The starting design was a helical minibinder of 85 residues, set against a response regulator receiver protein from Katanobacteria.

Target sequence: MTKKCILIIEDEPDILMLYKEFLAGAGFDVTTATNGEEGLTKIQEKKYDLILMDVMMPKVDGLGVLQTLKDAGKKIPTIVMLSNLSHDEAVKEALALGAKDYVIKSEVNPDQLLEKIKKYLD

Starting binder sequence: MSRRRRYFRRYRELYDERVRRDGRRYDERRYRRVERIMEEILEMLDEEEQERVFKALERRKSADQFFIFLVLLLYILLFRRRRRR

Predicted complex (target, then binder):
């Protein structure tokens, strides 16, 4: 049985590595990207079972990634926003652009996040 | 002078900055939770590990980043303890 593949797109290196370590320890195959441009490249190169993506990133931000994928006209992969930004317009825009869900990092504990991820992967 | 006091001072600085910027009231529940998490983490780490954690916490640019780092670290450390059994 192959491990599920998760891509995490997060520009803060310490937080990114902790999420990677936590999810890898939970049994997932985890790939990382540090900005939206790198994230887009990896999405184009490989199919991921789930993508966790921050909104606020330099260069191409998370909404920019979603817009790019929508404009390409291909099926949008399963993307869950994982961000501290809780502004209603950002949440609504991400969902309208095809994000599956929007999770606020400071309000969801790691085991709660894990339970949400398992549901999306079913 | 203790490492614990250094860690709490950094969190307080970031929290006070957030309150000044956003005008929000101080969240005592989260502050108490940060205190409990810090105590638990420090008990699981040796002196060298504690210094590395402190340096990483100093790089946090917001109270939310500080909190997220601590919660993630706590869960990772607890995960490792369960695996040793």
């Amino acid at each position: 049985m192959t491990k599920k593949c998760i891509l995490i797109i997060e520009d803060e290196p310490d937080i990114l590595m902790l999420y990677k370590e936590f999810l890898a320890g939970a049994g997932f195959d985890v790939t990382t990207a540090t900005n939206g441009e790198e994230g887009l490249t990896k999405i184009q190169e490989k199919k991921y079972d789930l993508i966790l993506m921050d909104v606020m990133m330099p260069k191409v931000d998370g909404l920019g990634v979603l817009q790019t994928l929508k404009d390409a006209g291909k099926k949008i992969p399963t993307i869950v926003m994982l961000s501290n930004l809780s502004h209603d317009e950002a949440v609504k825009e991400a969902l309208a652009l095809g994000a599956k869900d929007y999770v606020i990092k400071s309000e969801v504990n790691p085991d709660q996040l894990l339970e949400k991820i398992k549901k999306y992967l079913d | 002078m203790s490492r614990r006091r250094r860690y709490f001072r950094r969190y307080r600085e970031l929290y006070d900055e957030r309150v000044r910027r956003d005008g929000r009231r101080y969240d005592e529940r989260r502050y108490r939770r940060v205190e409990r998490i810090m105590e638990e983490i420090l008990e699981m780490l040796d002196e060298e590990e504690q210094e590395r954690v402190f340096k990483a916490l100093e790089r946090r640019k917001s109270a939310d980043q500080f909190f997220i780092f601590l919660v993630l670290l706590l869960y990772i450390l607890l995960f490792r303890r369960r695996r040793r059994r």

The binder lay with its fourth helix along a largely hydrophobic face of the target. Binder residues I68, F69, V71, L72, Y75, I76 and F79 covered a patch centred on target I15, L18, Y19, F22 and P110. At one edge, binder R59 and R60 formed salt bridges with the target's acidic E12 and D14, while binder R30, on the second helix, hydrogen-bonded to the backbone of target S106.

All structures and outcomes here came from prediction rather than measurement, and real binding may differ. Each step applied one or more swaps to the parent, the best design up to that point.

## Step 1: Positions 33, 76 and 83

The first step combined R33→I, I76→L and R83→D. Binder I76 had rested against target L18, E21 and F22, whereas R83 only grazed target G25 and R33 had no lasting contact. With these swaps, predicted affinity fell sharply, and the starting design was kept. The variant could not be placed reliably on the target. Leucine branches further from the backbone than isoleucine and may have fitted poorly, or aspartate may have been repelled by target E21, but neither effect was isolated.

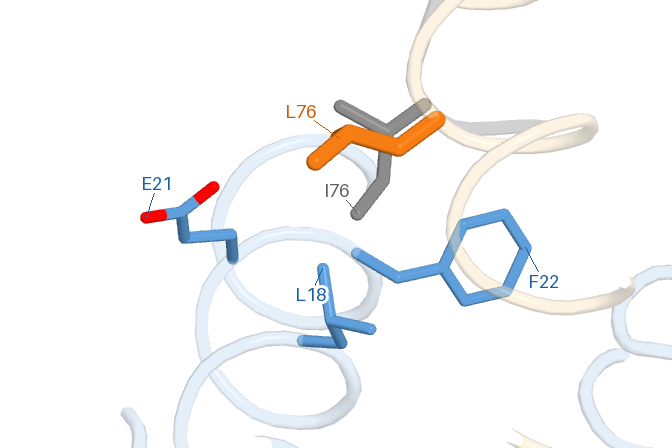
I76→L beside target L18, E21 and F22, with the old side chain in gray, the new one in orange and target residues in blue. Only one of the repeated predictions is pictured each time, with dashes for its possible hydrogen bonds; the text goes by what most predictions agree on, which may be fewer bonds.

## Step 2: Position 69

The swap F69→Y added a hydroxyl to a fourth-helix ring that lay against target D14, I15 and L18. Incorporating it was predicted to reduce affinity greatly, and it was discarded. No dependable binding mode emerged. Since nothing else changed, the likely explanation was that this mostly nonpolar site could not accommodate a longer ring with a polar tip.

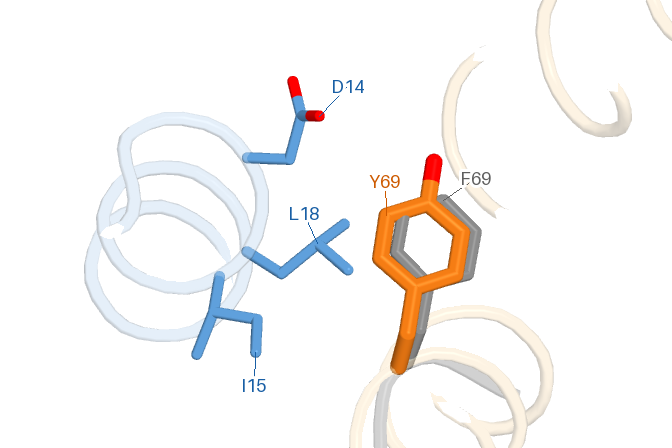
F69→Y beside target D14, I15 and L18.

## Step 3: Positions 59, 60 and 64

Here R59→M and R60→Q were joined by D64→S. Binder R59, on the third helix, had paired with target D14, and R60, in the following loop, with E12 and D14. Binder D64 brushed target N84 and S106. In the modelled complex the set was about affinity-neutral, and the parent stayed.

Q60 hydrogen-bonded to target E12 and leaned on I15, while M59 and S64 made only faint contact. Binder A56 and Q65 gained packing against target D14 and I15, respectively, but R30 lost its hydrogen bond, and F69 and Y75 lost some packing. The salt bridges therefore seemed replaceable, perhaps because exposed ion pairs gain little over their interactions with water.

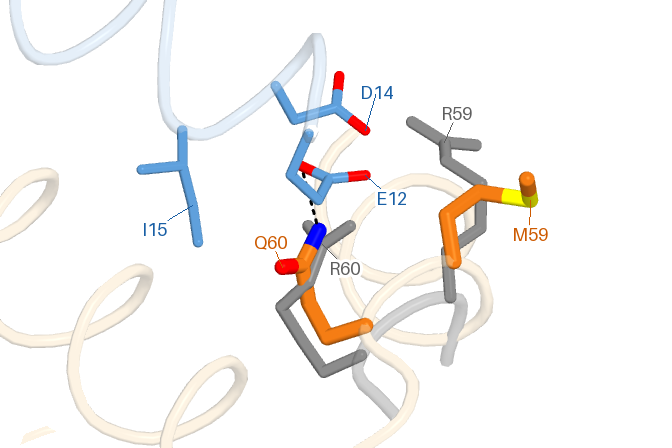
R60→Q and R59→M beside target E12, D14 and I15.

## Step 4: Positions 60, 68 and 75

This step made R60→Y, I68→S and Y75→L. Binder R60 had bridged the acidic edge, I68 had sat against target I15, K105 and S106, and Y75 against F22, P110 and D111. Carrying all three, the binder was expected to bind far more weakly, and the swaps were dropped. Its position on the target was uncertain. A small polar serine in place of the hydrophobic I68 was a plausible cause, though the other swaps could have contributed.

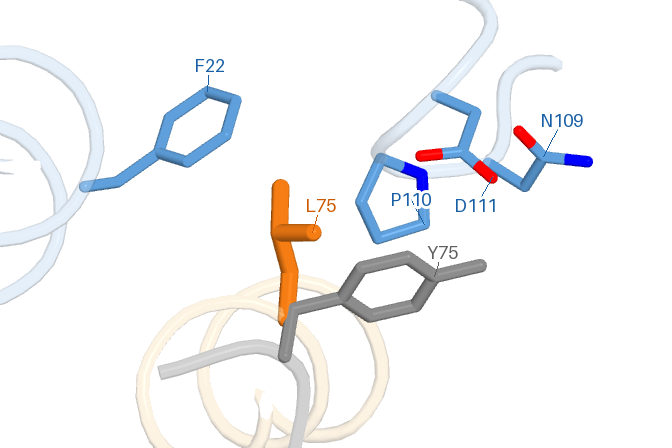
Y75→L beside target F22, N109, P110 and D111.

## Step 5: Positions 30 and 76

R30→A removed the side chain that bonded to the backbone of target S106, and I76→L reshaped the one facing L18, E21 and F22. Incorporating the pair lowered predicted affinity, so the parent was retained. The complex again lacked a trustworthy arrangement. Leucine at 76 had now appeared in both this step and the first, which cast suspicion on it without separating it from the loss of R30.

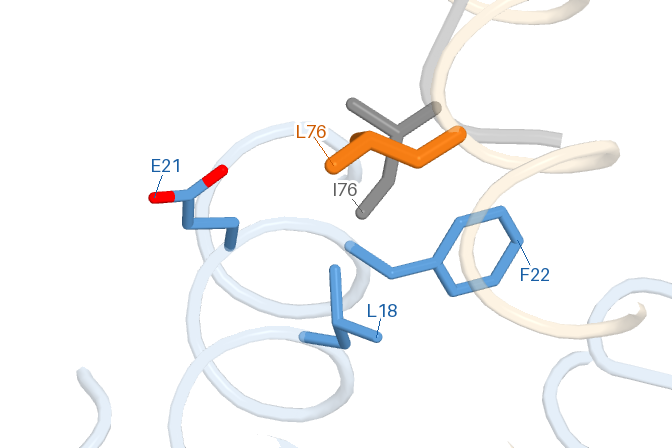
I76→L beside target L18, E21 and F22.

## Step 6: Positions 69, 72 and 79

F69→I, L72→P and F79→A all lay on the fourth helix. Binder F69 had covered target D14, I15 and L18, L72 had met L18 and Y19, and F79 had met F22. For the modelled complex this was a strongly affinity-reducing change, and it was not kept. No convincing placement was found. Proline lacks the backbone NH that a helix needs, so P72 probably distorted the main binding helix, although the other swaps also removed hydrophobic surface.

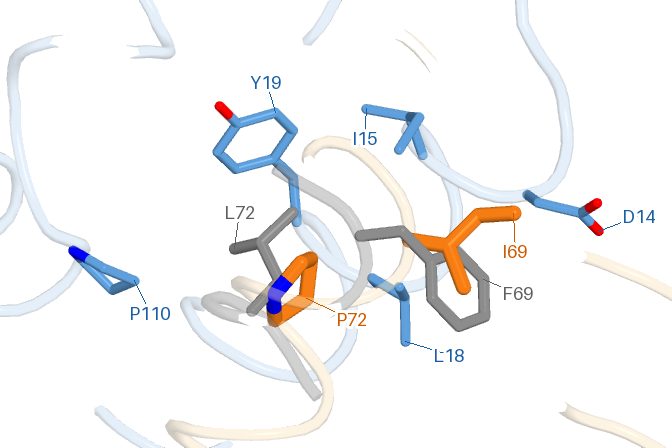
L72→P and F69→I, overlaid on the parent's pose, beside target D14, I15, L18, Y19 and P110.

## Step 7: Position 68

I68→V shortened by one carbon the binder side chain lying against target I15, K105 and S106. With valine in place, predicted affinity rose, and this variant became the parent. V68 held on to K105 and S106 but no longer packed against I15. The contacts alone did not explain the gain. A slightly smaller group, still branched and nonpolar, may have let the helix settle more comfortably.

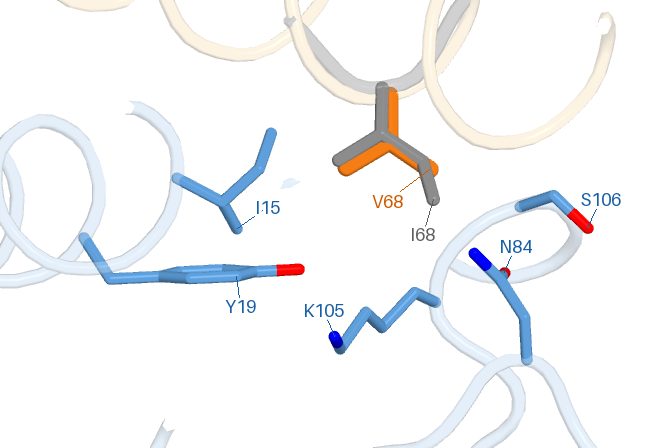
I68→V beside target I15, Y19, N84, K105 and S106.

## Step 8: Position 83

R83→L altered the far end of the fourth helix, where the arginine had skimmed target G25. Incorporating leucine was predicted to reduce affinity, and R83 was retained. L83 made no persistent contact with the target. So light a lost contact hardly accounted for the result, but a positive charge near target E21 may have been useful at this exposed position.

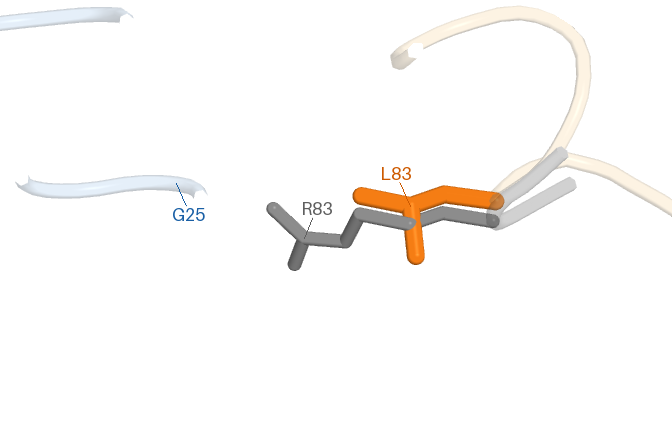
R83→L beside target G25.

## Step 9: Positions 68 and 69

V68→A and F69→M changed adjacent binder residues, the first touching target K105 and S106 and the second D14, I15 and L18. In the predicted complex the pair was strongly affinity-reducing, and neither swap went forward. The binder had no well-defined seat. Alanine may have left a gap, and flexible methionine may have packed less firmly than the ring, but their shares could not be told apart.

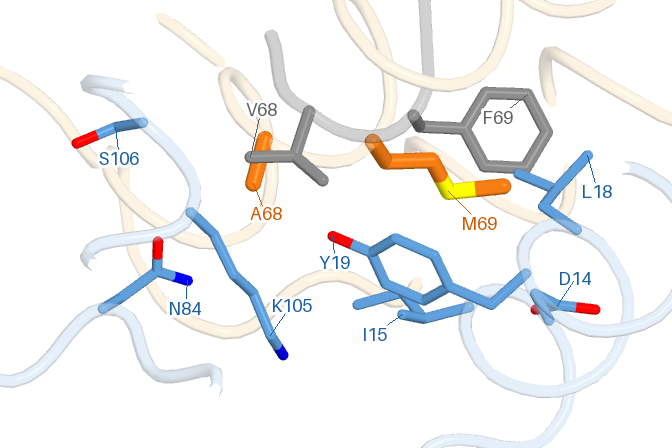
F69→M and V68→A beside target D14, I15, L18, Y19, N84, K105 and S106.

## Step 10: Positions 33 and 64

R33→K came with D64→G. In this parent, binder R33 lightly touched target N109, and D64, early in the fourth helix, rested on S106. When the binder carried both, its computed affinity dropped steeply, leaving the parent in place. No reliable complex was obtained. Serine at 64 had been tolerated in step 3, so the flexibility of glycine, which can loosen a helix, was a likelier cause than the lost charge. An effect of K33 was not excluded.

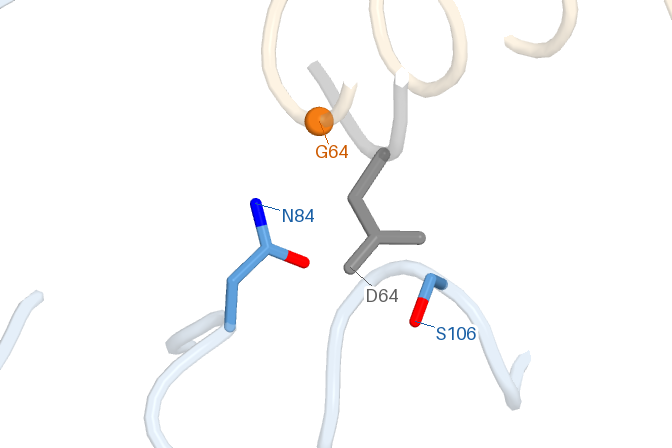
D64→G beside target N84 and S106.

## Step 11: Positions 30, 56 and 83

The swaps were R30→K, A56→E and R83→Y. Binder R30 had bonded to the backbone of target S106, while A56, on the third helix, and R83 had just reached D14 and G25, respectively. Incorporating them greatly reduced predicted affinity, and they were set aside. The binding geometry remained unresolved. Glutamate at 56 would have brought a negative charge close to target D14, a plausible but unisolated source of repulsion.

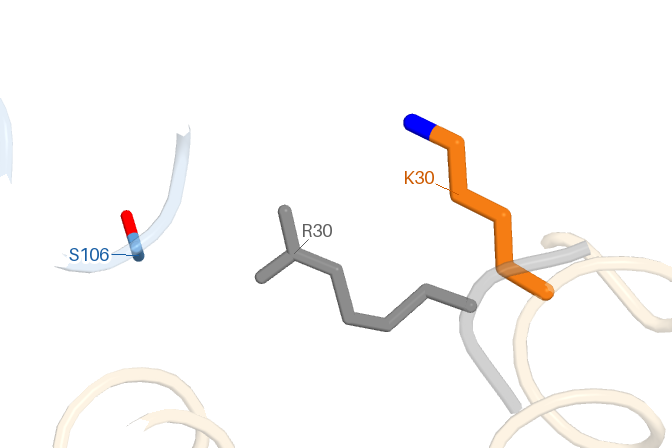
R30→K, overlaid on the parent's pose, beside target S106.

## Step 12: Positions 76 and 79

I76→V was paired with F79→Q. Binder I76 lay against target L18, E21 and F22, while F79 no longer had a consistent contact in this parent. For the modelled complex the pair was affinity-enhancing, and both swaps entered the new parent.

V76 kept the same partners, and Q79 hydrogen-bonded to the backbone of target F22 while lying against F22 and G25. Binder L72 exchanged target P110 for I15, L73 reached L18, and Y75 gained a hydrogen bond to N109. An idle ring had apparently given way to an amide suited to the end of a target helix, where backbone carbonyls are accessible. The smaller valine may also have helped.

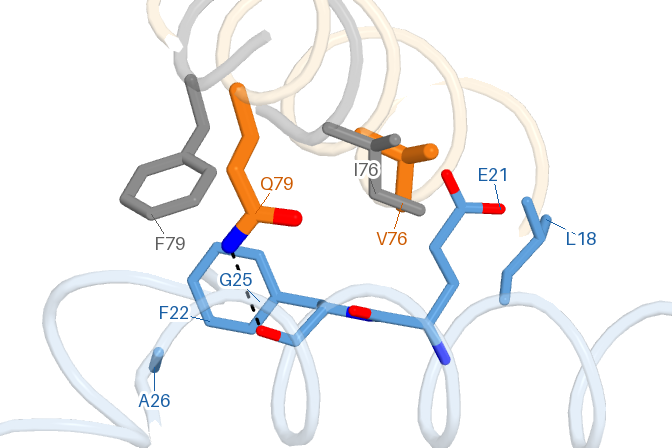
I76→V and F79→Q beside target L18, E21, F22, G25 and A26.

## Step 13: Positions 50, 60 and 75

This step brought together Q50→L, R60→L and Y75→A. Binder Q50, on the third helix, had no regular target contact, and R60 formed salt bridges with target E12 and D14. Y75 spanned target F22, N109, P110 and D111, with a hydrogen bond to N109. With all three swaps, expected affinity rose, and the variant replaced the parent.

L50 stayed clear of the target, L60 rested against E12, and A75 retained F22 and P110. Binder A56 gained packing on target D14, and Q65 and V68 on I15, although L72 left I15 and R83 lost a salt bridge with E21. Removing bulky side chains may have allowed a closer fit, but no single swap could be credited.

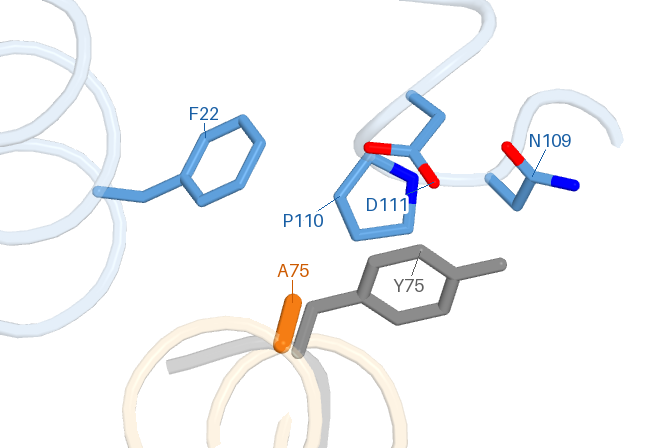
Y75→A beside target F22, N109, P110 and D111.

## Step 14: Position 83

R83→K kept the charge of a binder residue that now made only glancing contact with target E21 and G25. Incorporating lysine left predicted affinity about the same, and the parent was unchanged. K83 lay against G25 and hydrogen-bonded to its backbone, with no evident benefit. Set beside the leucine of step 8, this suggested that a basic side chain mattered more here than any particular contact.

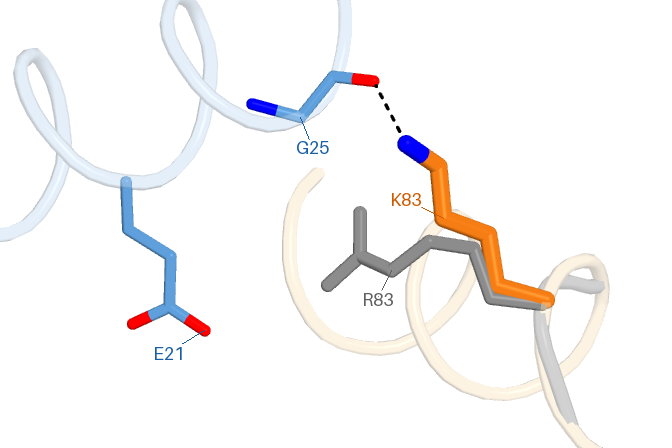
R83→K beside target E21 and G25.

## Step 15: Positions 2, 28 and 69

S2→P and E28→P accompanied F69→V. Binder S2, in a loop, and E28, in the second helix, made no sustained target contact, whereas F69 covered target D14, I15 and L18. In the computed complex the set was roughly affinity-neutral and was not adopted.

The prolines remained away from the interface. V69 kept I15 and L18 but not D14, and binder A56 and L73 lost their packing on target D14 and L18. An aromatic ring thus appeared dispensable, at least in this parent, provided a compact nonpolar group took its place.

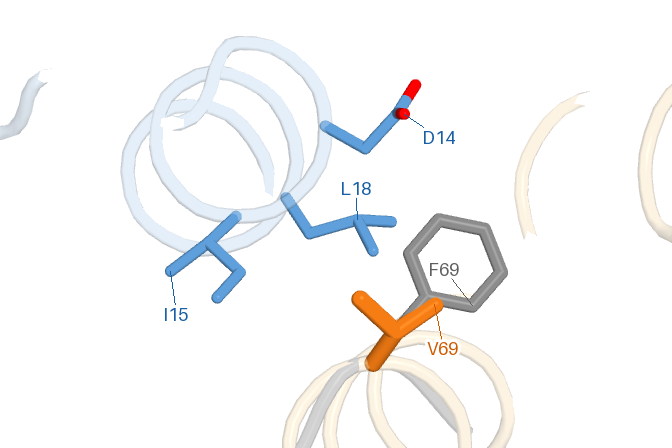
F69→V beside target D14, I15 and L18.

## Step 16: Positions 30, 68 and 80

R30→N, V68→A and R80→K were made together. Binder R30 now only brushed target S106, V68 nestled against I15, K105 and S106, and R80 formed a salt bridge with E21. With these swaps the binder's predicted affinity fell, and the parent stood. K80 preserved the salt bridge, but N30 lost touch with the target and A68 scarcely reached I15. Alanine was probably too small for the site, consistent with step 9, although it was never tested alone.

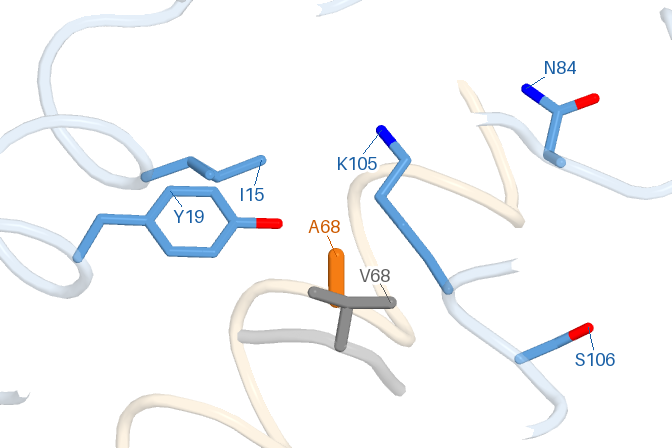
V68→A beside target I15, Y19, N84, K105 and S106.

## The resulting design

The best design overall came from step 13 and differed from the start by Q50→L, R60→L, I68→V, Y75→A, I76→V and F79→Q. Its interface was modelled with confidence, and its predicted binding was far better than that of the starting design.

Final binder sequence: MSRRRRYFRRYRELYDERVRRDGRRYDERRYRRVERIMEEILEMLDEEELERVFKALERLKSADQFFVFLVLLLAVLLQRRRRRR

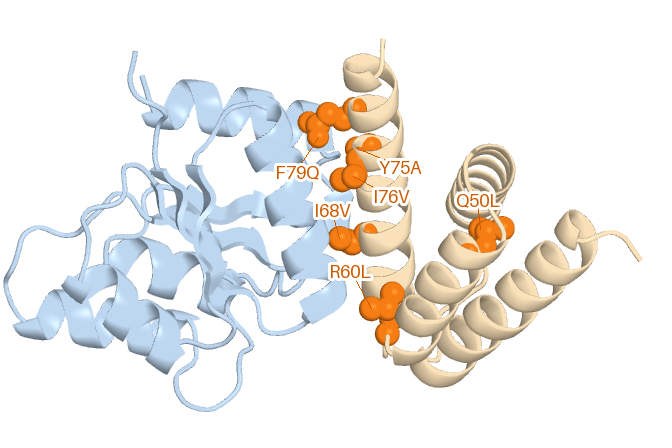
The whole final complex, with the target in pale blue, the binder in pale orange and the side chains that differ from the start as orange spheres.

## What the target asked of a binder

The predictions favored an unbroken helix laying nonpolar side chains across target I15, L18, Y19, F22 and P110, chiefly from binder positions 68, 69, 71, 72, 73, 75 and 76. Modest size often suited these sites. Valine was preferred to isoleucine at 68, phenylalanine or valine served at 69, and leucine remained at 72. Alanine at 75 and valine at 76 each belonged to a favorable combination.

Around the rim, the predictions favored polar groups: glutamine at 79 for the backbone of target F22, and basic residues at 80 and 83 near E21. Binder R59 paired with target D14, but position 60 needed no charge.

The clearest swaps to avoid were tyrosine at 69 and leucine at 83, each predicted to weaken binding on its own. Evidence from combinations also argued, less firmly, against proline at 72, glycine at 64, alanine or serine at 68, leucine at 76, replacing R30, and placing acidic residues near target D14 or E21.